# Editing a minibinder against a Herminiimonas fimbrial protein

A tryptophan, offering both a broad ring and a hydrogen-bond donor, marks the site considered here on a fimbrial protein from Herminiimonas sp. KBW02. All structures and changes in binding below are computed, and none is measured.

Target sequence: MKKVLLMASVAGLACMSINAAQAATGTVNFTGSISASTCVVSAGGAGANPTVTLPSVAKDELKAVGAVAGRMPFGFQLTGCLMDDPGGAPAPVKKVGTHFEGGGNVTSNGRLKTTLTGVELQILNYGDTTPVMLGADVASQNIHYFDINTTAGTANLQYWVEYYAAAANPAPGALTSSVVYSLIYP

Starting binder, 67 residues: EPDIAAALNAMGIPATWERVGEDADGRPLWNLYADIPEDDPDADDLEEAIRSLARHYLGIDVEIRRR

Backbone model:
């Protein structure tokens, strides 16, 4: 009895000798901000739901896969951009861009399918004519940003759209498509 | 039946059409007054695309004024 209790006490003390002190492994730092910058699409322009009409093109312009035709400029006029910065310092240069969201018409290649089989629409950045990867996240869409005119509270977002042959020799016909977009502020 | 002037206005480039007459080949000639900013990064490409669109799809020749 006493020898078993002493062995249990020594084993218990060995267990109780576990170092309870444990240093913190590290610190996670969080930073962030809430932006007061917002714009609305002008009713005086094409409105928030614009219709872009592309030219009628000959089927032979879209004969080979990857052929493009009918490139048309389009864009959004923004007004009422709120530029208040409650921090009391001079406001930084404000920018705005378009995020073209995923949806039923957005292909895995970042183009729009249309109601005409084998014909897609491609959106390009104005300025360098690089493709916008429609439906990709913000970091992967190749979003270009535009300066907000802080005096007028306005901005103009500018793009190209074109037909893209996703299949060889697509049949002629009328087509439609659409894409949802959101305004984003870097 | 695209309207190039309407498209330019919608993207913030003031634009209007004016019929001038015909070119030397008898093709309809239009002025397109487009106030393209002088610092527009795509100004030359935009002008060429408008001329190509007008010629190939609308069957017209255009003169573009830009700023």
């Amino acid at each position: 009895m006493k020898k078993v209790l002493l062995m249990a006490s020594v084993a218990g003390l060995a267990c109780m000798s576990i170092n309870a002190a444990q240093a913190a492994t590290g610190t996670v730092n969080f930073t962030g901000s809430i932006s007061a910058s917002t714009c609305v699409v002008s009713a005086g322009g094409a409105g928030a739901n614009p219709t872009v009409t592309l030219p009628s093109v000959a089927k032979d312009e879209l004969k080979a896969v990857g052929a493009v035709a009918g490139r048309m400029p389009f864009g959004f006029q923004l007004t009422g951009c709120l530029m208040d910065d409650p921090g009391g310092a001079p406001a930084p240069v404000k920018k705005v861009g378009t995020h073209f969201e995923g949806g039923g018409n957005v292909t895995s290649n970042g183009r729009l399918k249309t109601t005409l089989t084998g014909v897609e629409l491609q959106i390009l950045n104005y300025g360098d004519t690089t493709p916008v990867m429609l439906g990709a996240d913000v970091a992967s869409q190749n979003i270009h940003y535009f300066d907000i005119n802080t005096t007028a509270g306005t901005a103009n977002l500018q793009y190209w759209v074109e037909y893209y042959a996703a299949a060889a020799n697509p049949a002629p016909g009328a087509l439609t498509s659409s894409v949802v977009y959101s305004l984003i502020y870097p | 039946e695209p309207d190039i002037a309407a498209a330019l206005n919608a993207m913030g480039i003031p634009a209007t059409w004016e019929r001038v007459g015909e070119d030397a080949d008898g093709r309809p000639l239009w002025n397109l007054y487009a106030d393209i900013p002088e610092d527009d990064p795509d100004a030359d490409d935009l002008e060429e695309a408008i001329r190509s669109l007008a010629r190939h799809y609308l069957g017209i020749d255009v003169e573009i004024r830009r700023r």

The binder's second helix lies against that tryptophan, target Trp160, and reaches target Pro55. Its first helix meets target Pro73 and Gln158, while a loop covers target Tyr126 and Gly127. Each mutant edits the binder and is compared with the parent, the best design so far.

Mutant 1. Asp42Phe replaces a loop residue that hydrogen-bonds to target Trp160 and the Gly127 backbone, and Leu46Met replaces a second-helix residue touching target Pro73, Tyr126 and Trp160. As a result, predicted affinity falls sharply, and no reliable bound arrangement emerges. A phenyl ring cannot make aspartate's hydrogen bonds, though either edit could be responsible.

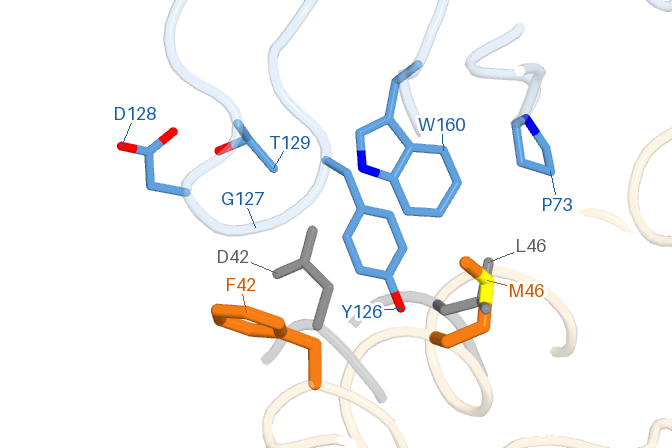
Asp42Phe and Leu46Met, with old side chains gray and new ones orange, beside target Pro73, Tyr126, Gly127 and Trp160 in blue. Dashes in these pictures mark polar contacts in a single prediction; the text counts only contacts that most of the models share.

Mutant 2. Met11Ile alters a first-helix residue resting on target Pro73, Tyr126 and Gln158, while Asp45Glu lengthens a second-helix residue that grazes target Trp160. The predicted interface is likely better than the parent's. Binder Ile11 keeps its contacts and adds target Phe74, and binder Glu45 lies against target Trp160 and forms a salt bridge with Arg71. Together these gains may outweigh binder Tyr57's lost contacts with target Pro55, Val57 and Glu61. Both edits carry forward.

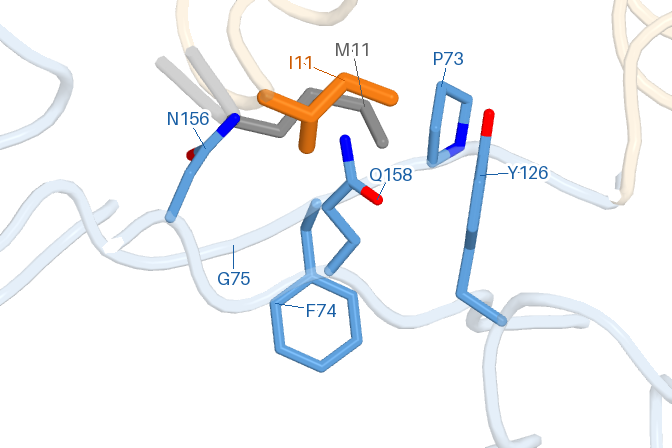
Met11Ile among target Pro73, Phe74, Tyr126 and Gln158.

Mutant 3. Ala10Thr changes a first-helix residue whose backbone hydrogen-bonds to target Gln77, and His56Tyr changes a second-helix residue brushing target Ser56, Val57 and Glu61. This variant is expected to lose affinity. Binder Thr10 bonds instead to the backbone of target Gly75 and Phe76, while binder Tyr56 finds no lasting partner. New hydrogen bonds apparently need not repay what they replace.

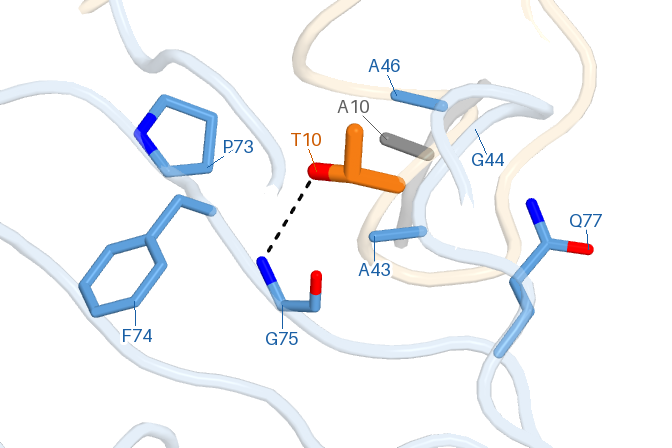
Ala10Thr near target Phe74, Gly75 and Gln77.

Mutant 4. Asp3Pro alters a first-helix position with no stable target contact, and Leu53Asn alters a second-helix residue against target Pro55. With these edits, modelled binding appears enhanced. Binder Pro3 meets target Thr53 and binder Asn53 stays on target Pro55, while binder Pro2 loses its contacts with that stretch. Proline often suits the start of a helix and may reseat this end. This mutant becomes the parent.

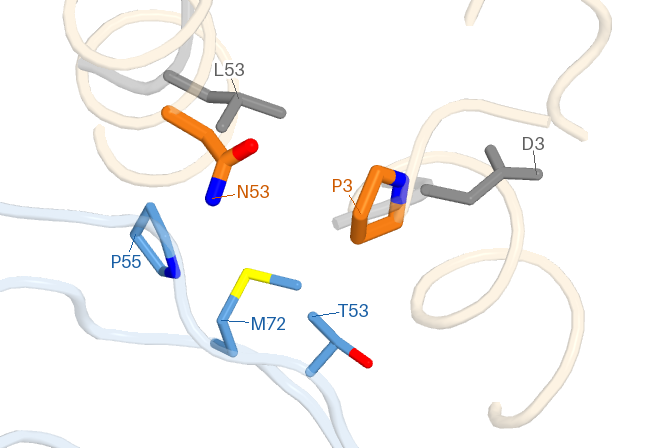
Leu53Asn and Asp3Pro beside target Thr53, Pro55 and Met72.

Mutant 5. Asp42Asn neutralizes the residue bonded to target Gly127 and Trp160, and Asn53Leu restores leucine beside target Pro55. Predicted affinity drops steeply as a result, and the binder cannot be placed with confidence. Leucine was compatible with a bound arrangement earlier, so suspicion falls on binder Asn42, which trades an acceptor oxygen for a donor group.

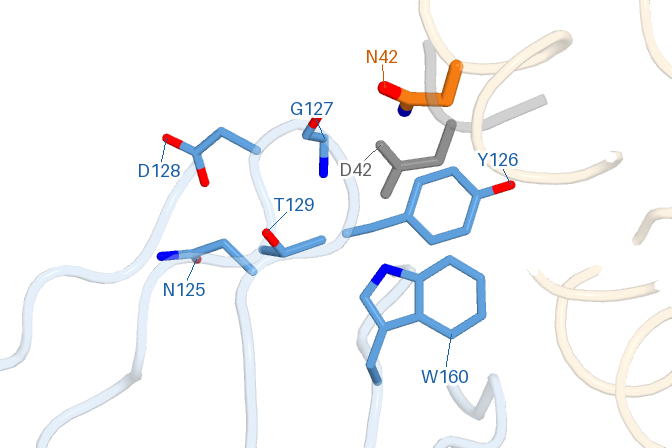
Asp42Asn beside target Tyr126, Gly127 and Trp160.

Mutant 6. Pro3Phe replaces the contact with target Thr53, and Ile11Arg replaces the side chain nestled among target Pro73, Phe74, Tyr126 and Gln158. The predicted interface is likely far worse than the parent's, with no dependable placement. A long, charged arginine probably fits this largely nonpolar patch poorly, although losing the proline may contribute.

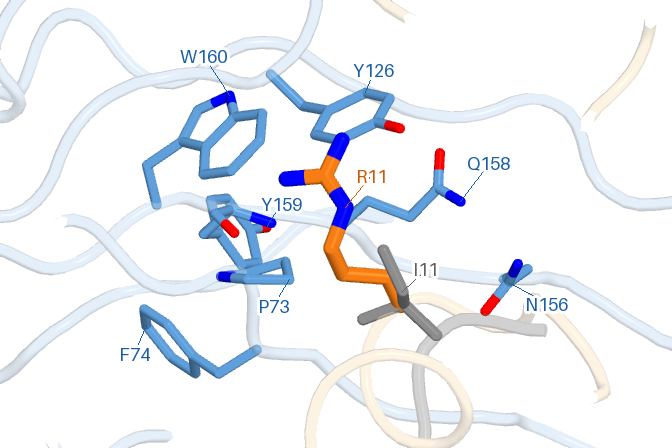
Ile11Arg, laid onto the earlier design's pose, among target Pro73, Phe74, Tyr126 and Gln158.

Mutant 7. His56Ser shrinks a residue touching target Pro55 and Val57, while Gly59Ile changes a loop position without a steady target partner. The variant is predicted to gain affinity. Binder Ser56 keeps target Pro55 and hydrogen-bonds to the backbone of the target's own Ser56. Binder Asn53 and Tyr57 gain bonds to the target backbone at Arg71 and Thr53, respectively. The smaller serine may let the helix settle, though binder Ile59, still without a partner, could act indirectly. Both edits are kept.

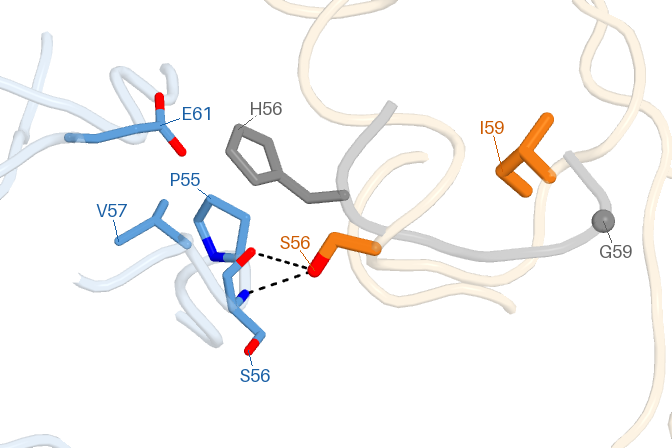
His56Ser and Gly59Ile, shown with target Pro55, Ser56, Val57 and Glu61.

Mutant 8. Ile11Tyr enlarges the residue against target Pro73 and Phe74, and Asp42Phe replaces the hydrogen-bond partner of target Gly127 and Trp160. In their presence, computed binding appears greatly diminished, and no trustworthy complex forms. The tyrosine may crowd its patch while the phenylalanine removes polar anchoring.

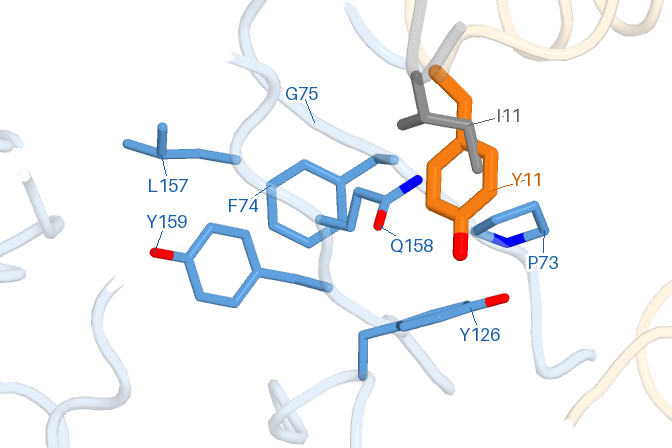
Ile11Tyr among target Pro73, Phe74, Tyr126 and Gln158.

Mutant 9. Glu45Ala trims the residue salt-bridged to target Arg71, and Tyr57Met replaces a second-helix ring that bonds to target Thr53 and touches Leu54, Pro55 and Met72. Predicted affinity roughly holds, and the parent stays. Binder Ala45 still touches target Trp160, and binder Met57 keeps target Pro55 and Met72. The salt bridge and the tyrosine's hydrogen bond seem dispensable, unless the edits offset each other.

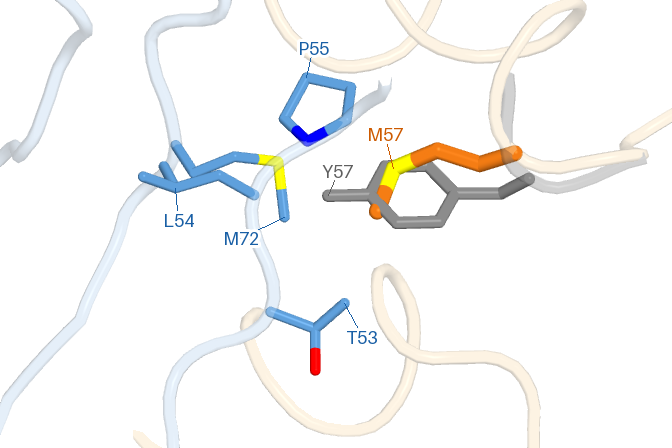
Tyr57Met beside target Thr53, Leu54, Pro55 and Met72.

Mutant 10. Asp42Glu extends the acid bonded to target Gly127 and Trp160, and Ala49Leu enlarges a second-helix residue facing that same tryptophan. The modelled interface is likely much poorer than the parent's. Binder Glu42 keeps both bonds and binder Leu49 adds target Arg71, but binder Asn53 loses its bond to that arginine's backbone. Extra bulk at either position may shift the helix.

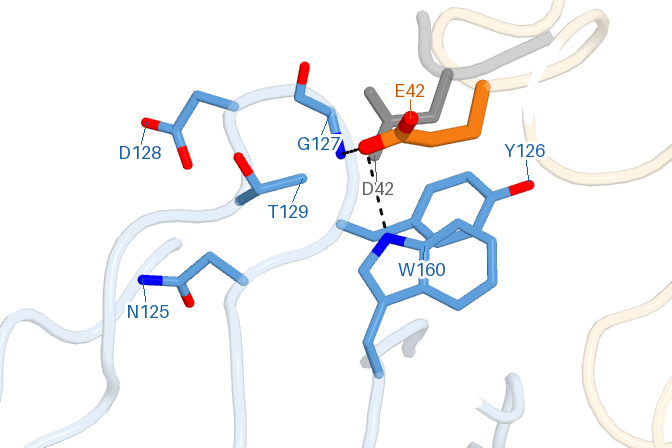
Asp42Glu beside target Tyr126, Gly127 and Trp160.

Mutant 11. Asp40Ala replaces a loop residue hydrogen-bonded to target Tyr126, and Asp42Val replaces the one bonded to target Gly127 and Trp160. This variant is expected to lose much of its affinity. Binder Ala40 makes no lasting contact, and binder Val42 keeps the packing without the bonds. Nonpolar contact alone seems insufficient for this loop.

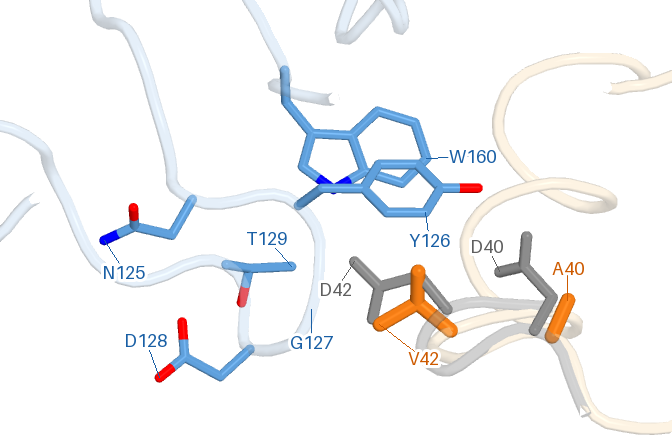
Asp42Val and Asp40Ala near target Tyr126, Gly127 and Trp160.

Mutant 12. Glu45Trp changes the residue against target Arg71 and Trp160, and Asn53Tyr changes the one bonded to that arginine's backbone. With both present, predicted binding appears diminished. The rings preserve local packing, but the salt bridge and backbone bond vanish, as does binder Tyr57's bond to target Thr53. Since mutant 9 tolerates losing the salt bridge, crowding or the missing asparagine is the likelier cause.

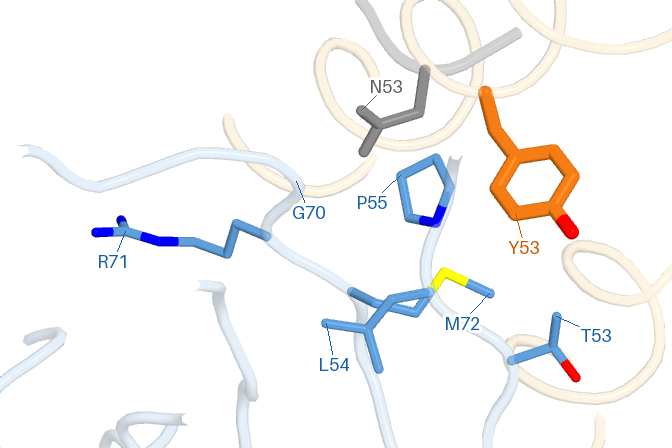
Asn53Tyr beside target Pro55, Arg71 and Met72.

Mutant 13. Asp40Glu lengthens the partner of target Tyr126, and Leu46Ala shortens the side chain on target Pro73 and Trp160. As a result, computed affinity decreases greatly. Binder Glu40 retains its hydrogen bond, whereas binder Ala46 only skims target Tyr126 and Trp160, and binder Pro41 leaves target Gly127. A gap in the nonpolar packing is plausible, as is a displaced loop.

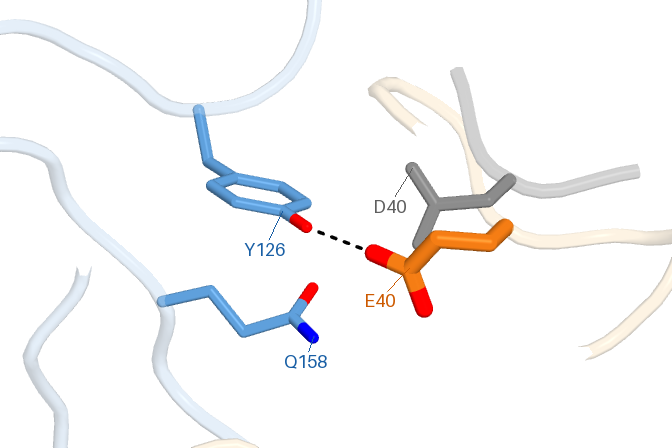
Asp40Glu with target Tyr126 and Gln158.

Mutant 14. Pro3Ala alters the contact with target Thr53, and Ser56Tyr replaces the serine bonded to the target backbone. The predicted interface is likely worse than the parent's. Binder Ala3 keeps its contact, and binder Tyr56 trades the backbone bond for one to target Glu61, while binder Asn53 and Tyr57 lose some packing. Tyrosine here also accompanies a loss in mutant 3, suggesting that its bulk is unhelpful.

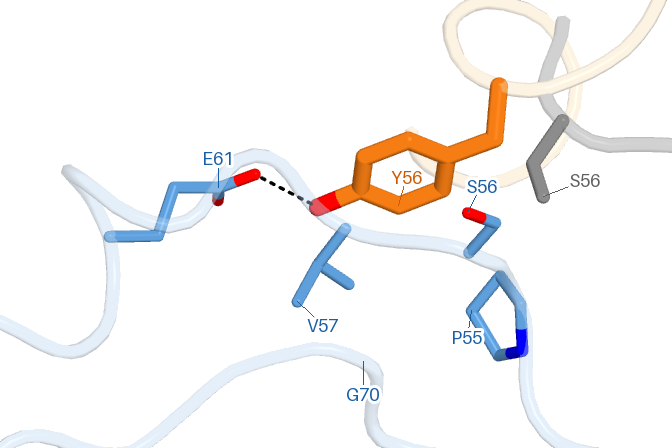
Ser56Tyr beside target Pro55, Ser56, Val57 and Glu61.

Mutant 15. Asp40Asn neutralizes the residue bonded to target Tyr126, and Pro41Val changes its loop neighbour, which rests on target Tyr126 and Gly127. The variant is predicted to lose a great deal of affinity. Binder Asn40 keeps the bond but not the packing, and binder Val41 keeps both partners. These small changes do not explain so large a loss, and charge or loop stiffness may matter.

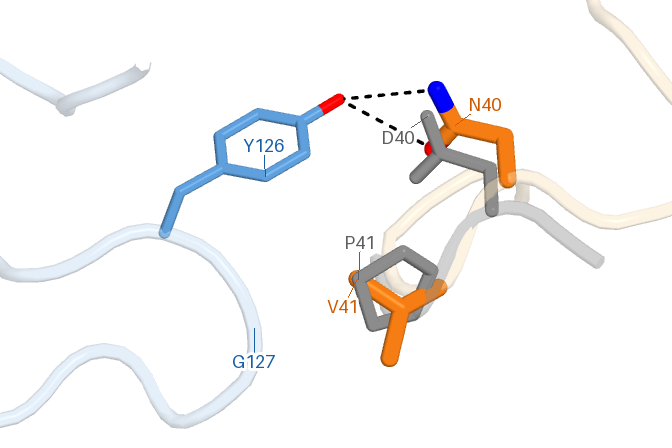
Pro41Val and Asp40Asn beside target Tyr126 and Gly127.

Mutant 16. Ile11Asp changes the residue against target Pro73, Phe74 and Tyr126, and Glu63Ser changes a strand residue with no consistent target contact. In their presence, modelled binding appears severely weakened, and the binder's placement becomes uncertain. The cost of burying a charge at binder position 11 is the likeliest reason.

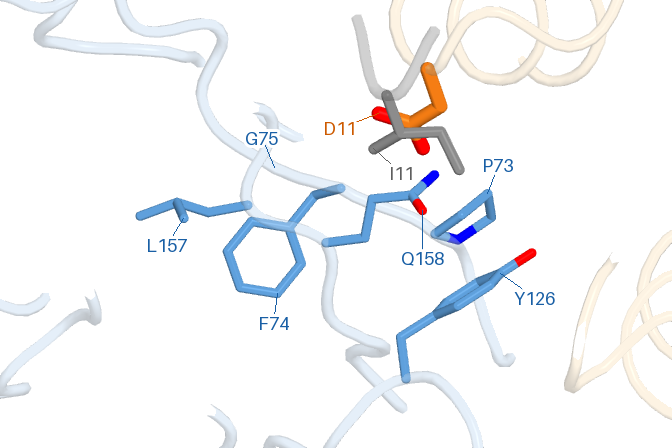
Ile11Asp among target Pro73, Phe74, Tyr126 and Gln158.

Mutant 17. Glu45Leu and Asn53Leu replace the two polar partners of target Arg71, one at its side chain and one at its backbone. Predicted affinity decreases as a result. Binder Leu45 rests on target Trp160 and binder Leu53 on target Pro55 and Met72, but neither engages the arginine. Read alongside mutants 9 and 12, this suggests that the asparagine matters more than the glutamate.

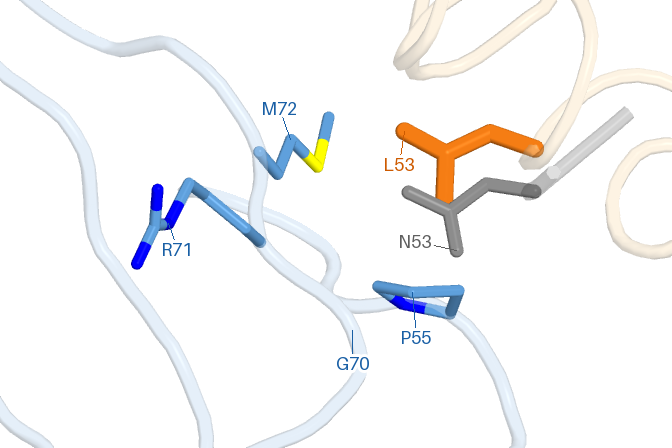
Asn53Leu beside target Pro55, Arg71 and Met72.

The best design overall is mutant 7, which carries Asp3Pro, Met11Ile, Asp45Glu, Leu53Asn, His56Ser and Gly59Ile. Its interface is confidently modelled, and its predicted binding is far better than that of the starting binder.

Final sequence: EPPIAAALNAIGIPATWERVGEDADGRPLWNLYADIPEDDPDADELEEAIRSNARSYLIIDVEIRRR

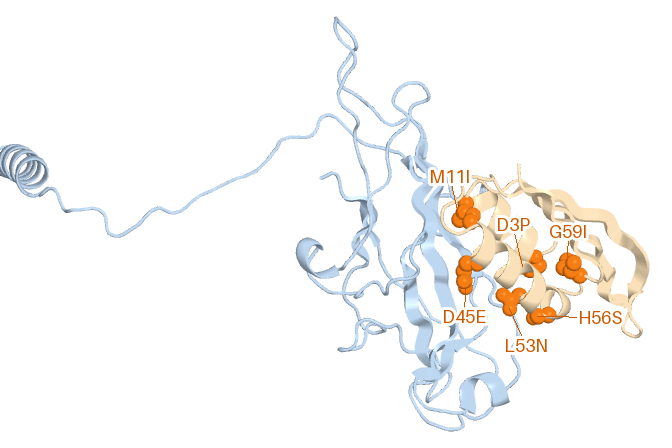
The whole final complex, with the target pale blue, the binder pale orange and side chains that differ from the start as orange spheres.

Because the edits come in pairs, preferences at single positions are inferences. Above all, the predictions favor keeping binder Asp40, Pro41 and Asp42 against target Tyr126, Gly127 and Trp160. Every mutant that alters this loop fares far worse, even with glutamate or asparagine in place of aspartate. They also favor medium-sized nonpolar side chains around target Pro73, as in binder Ile11 and Leu46, and a small binder Ala49 against target Trp160.

Toward target Thr53 and Pro55, the predictions favor binder Pro3 and compact polar residues, binder Asn53 and Ser56, that can bond to the target backbone. Binder positions 45 and 57 appear more forgiving. The changes to avoid in the binder are a charge or an aromatic ring at 11, a shortened side chain at 46, and bulkier residues at 49, 53 or 56.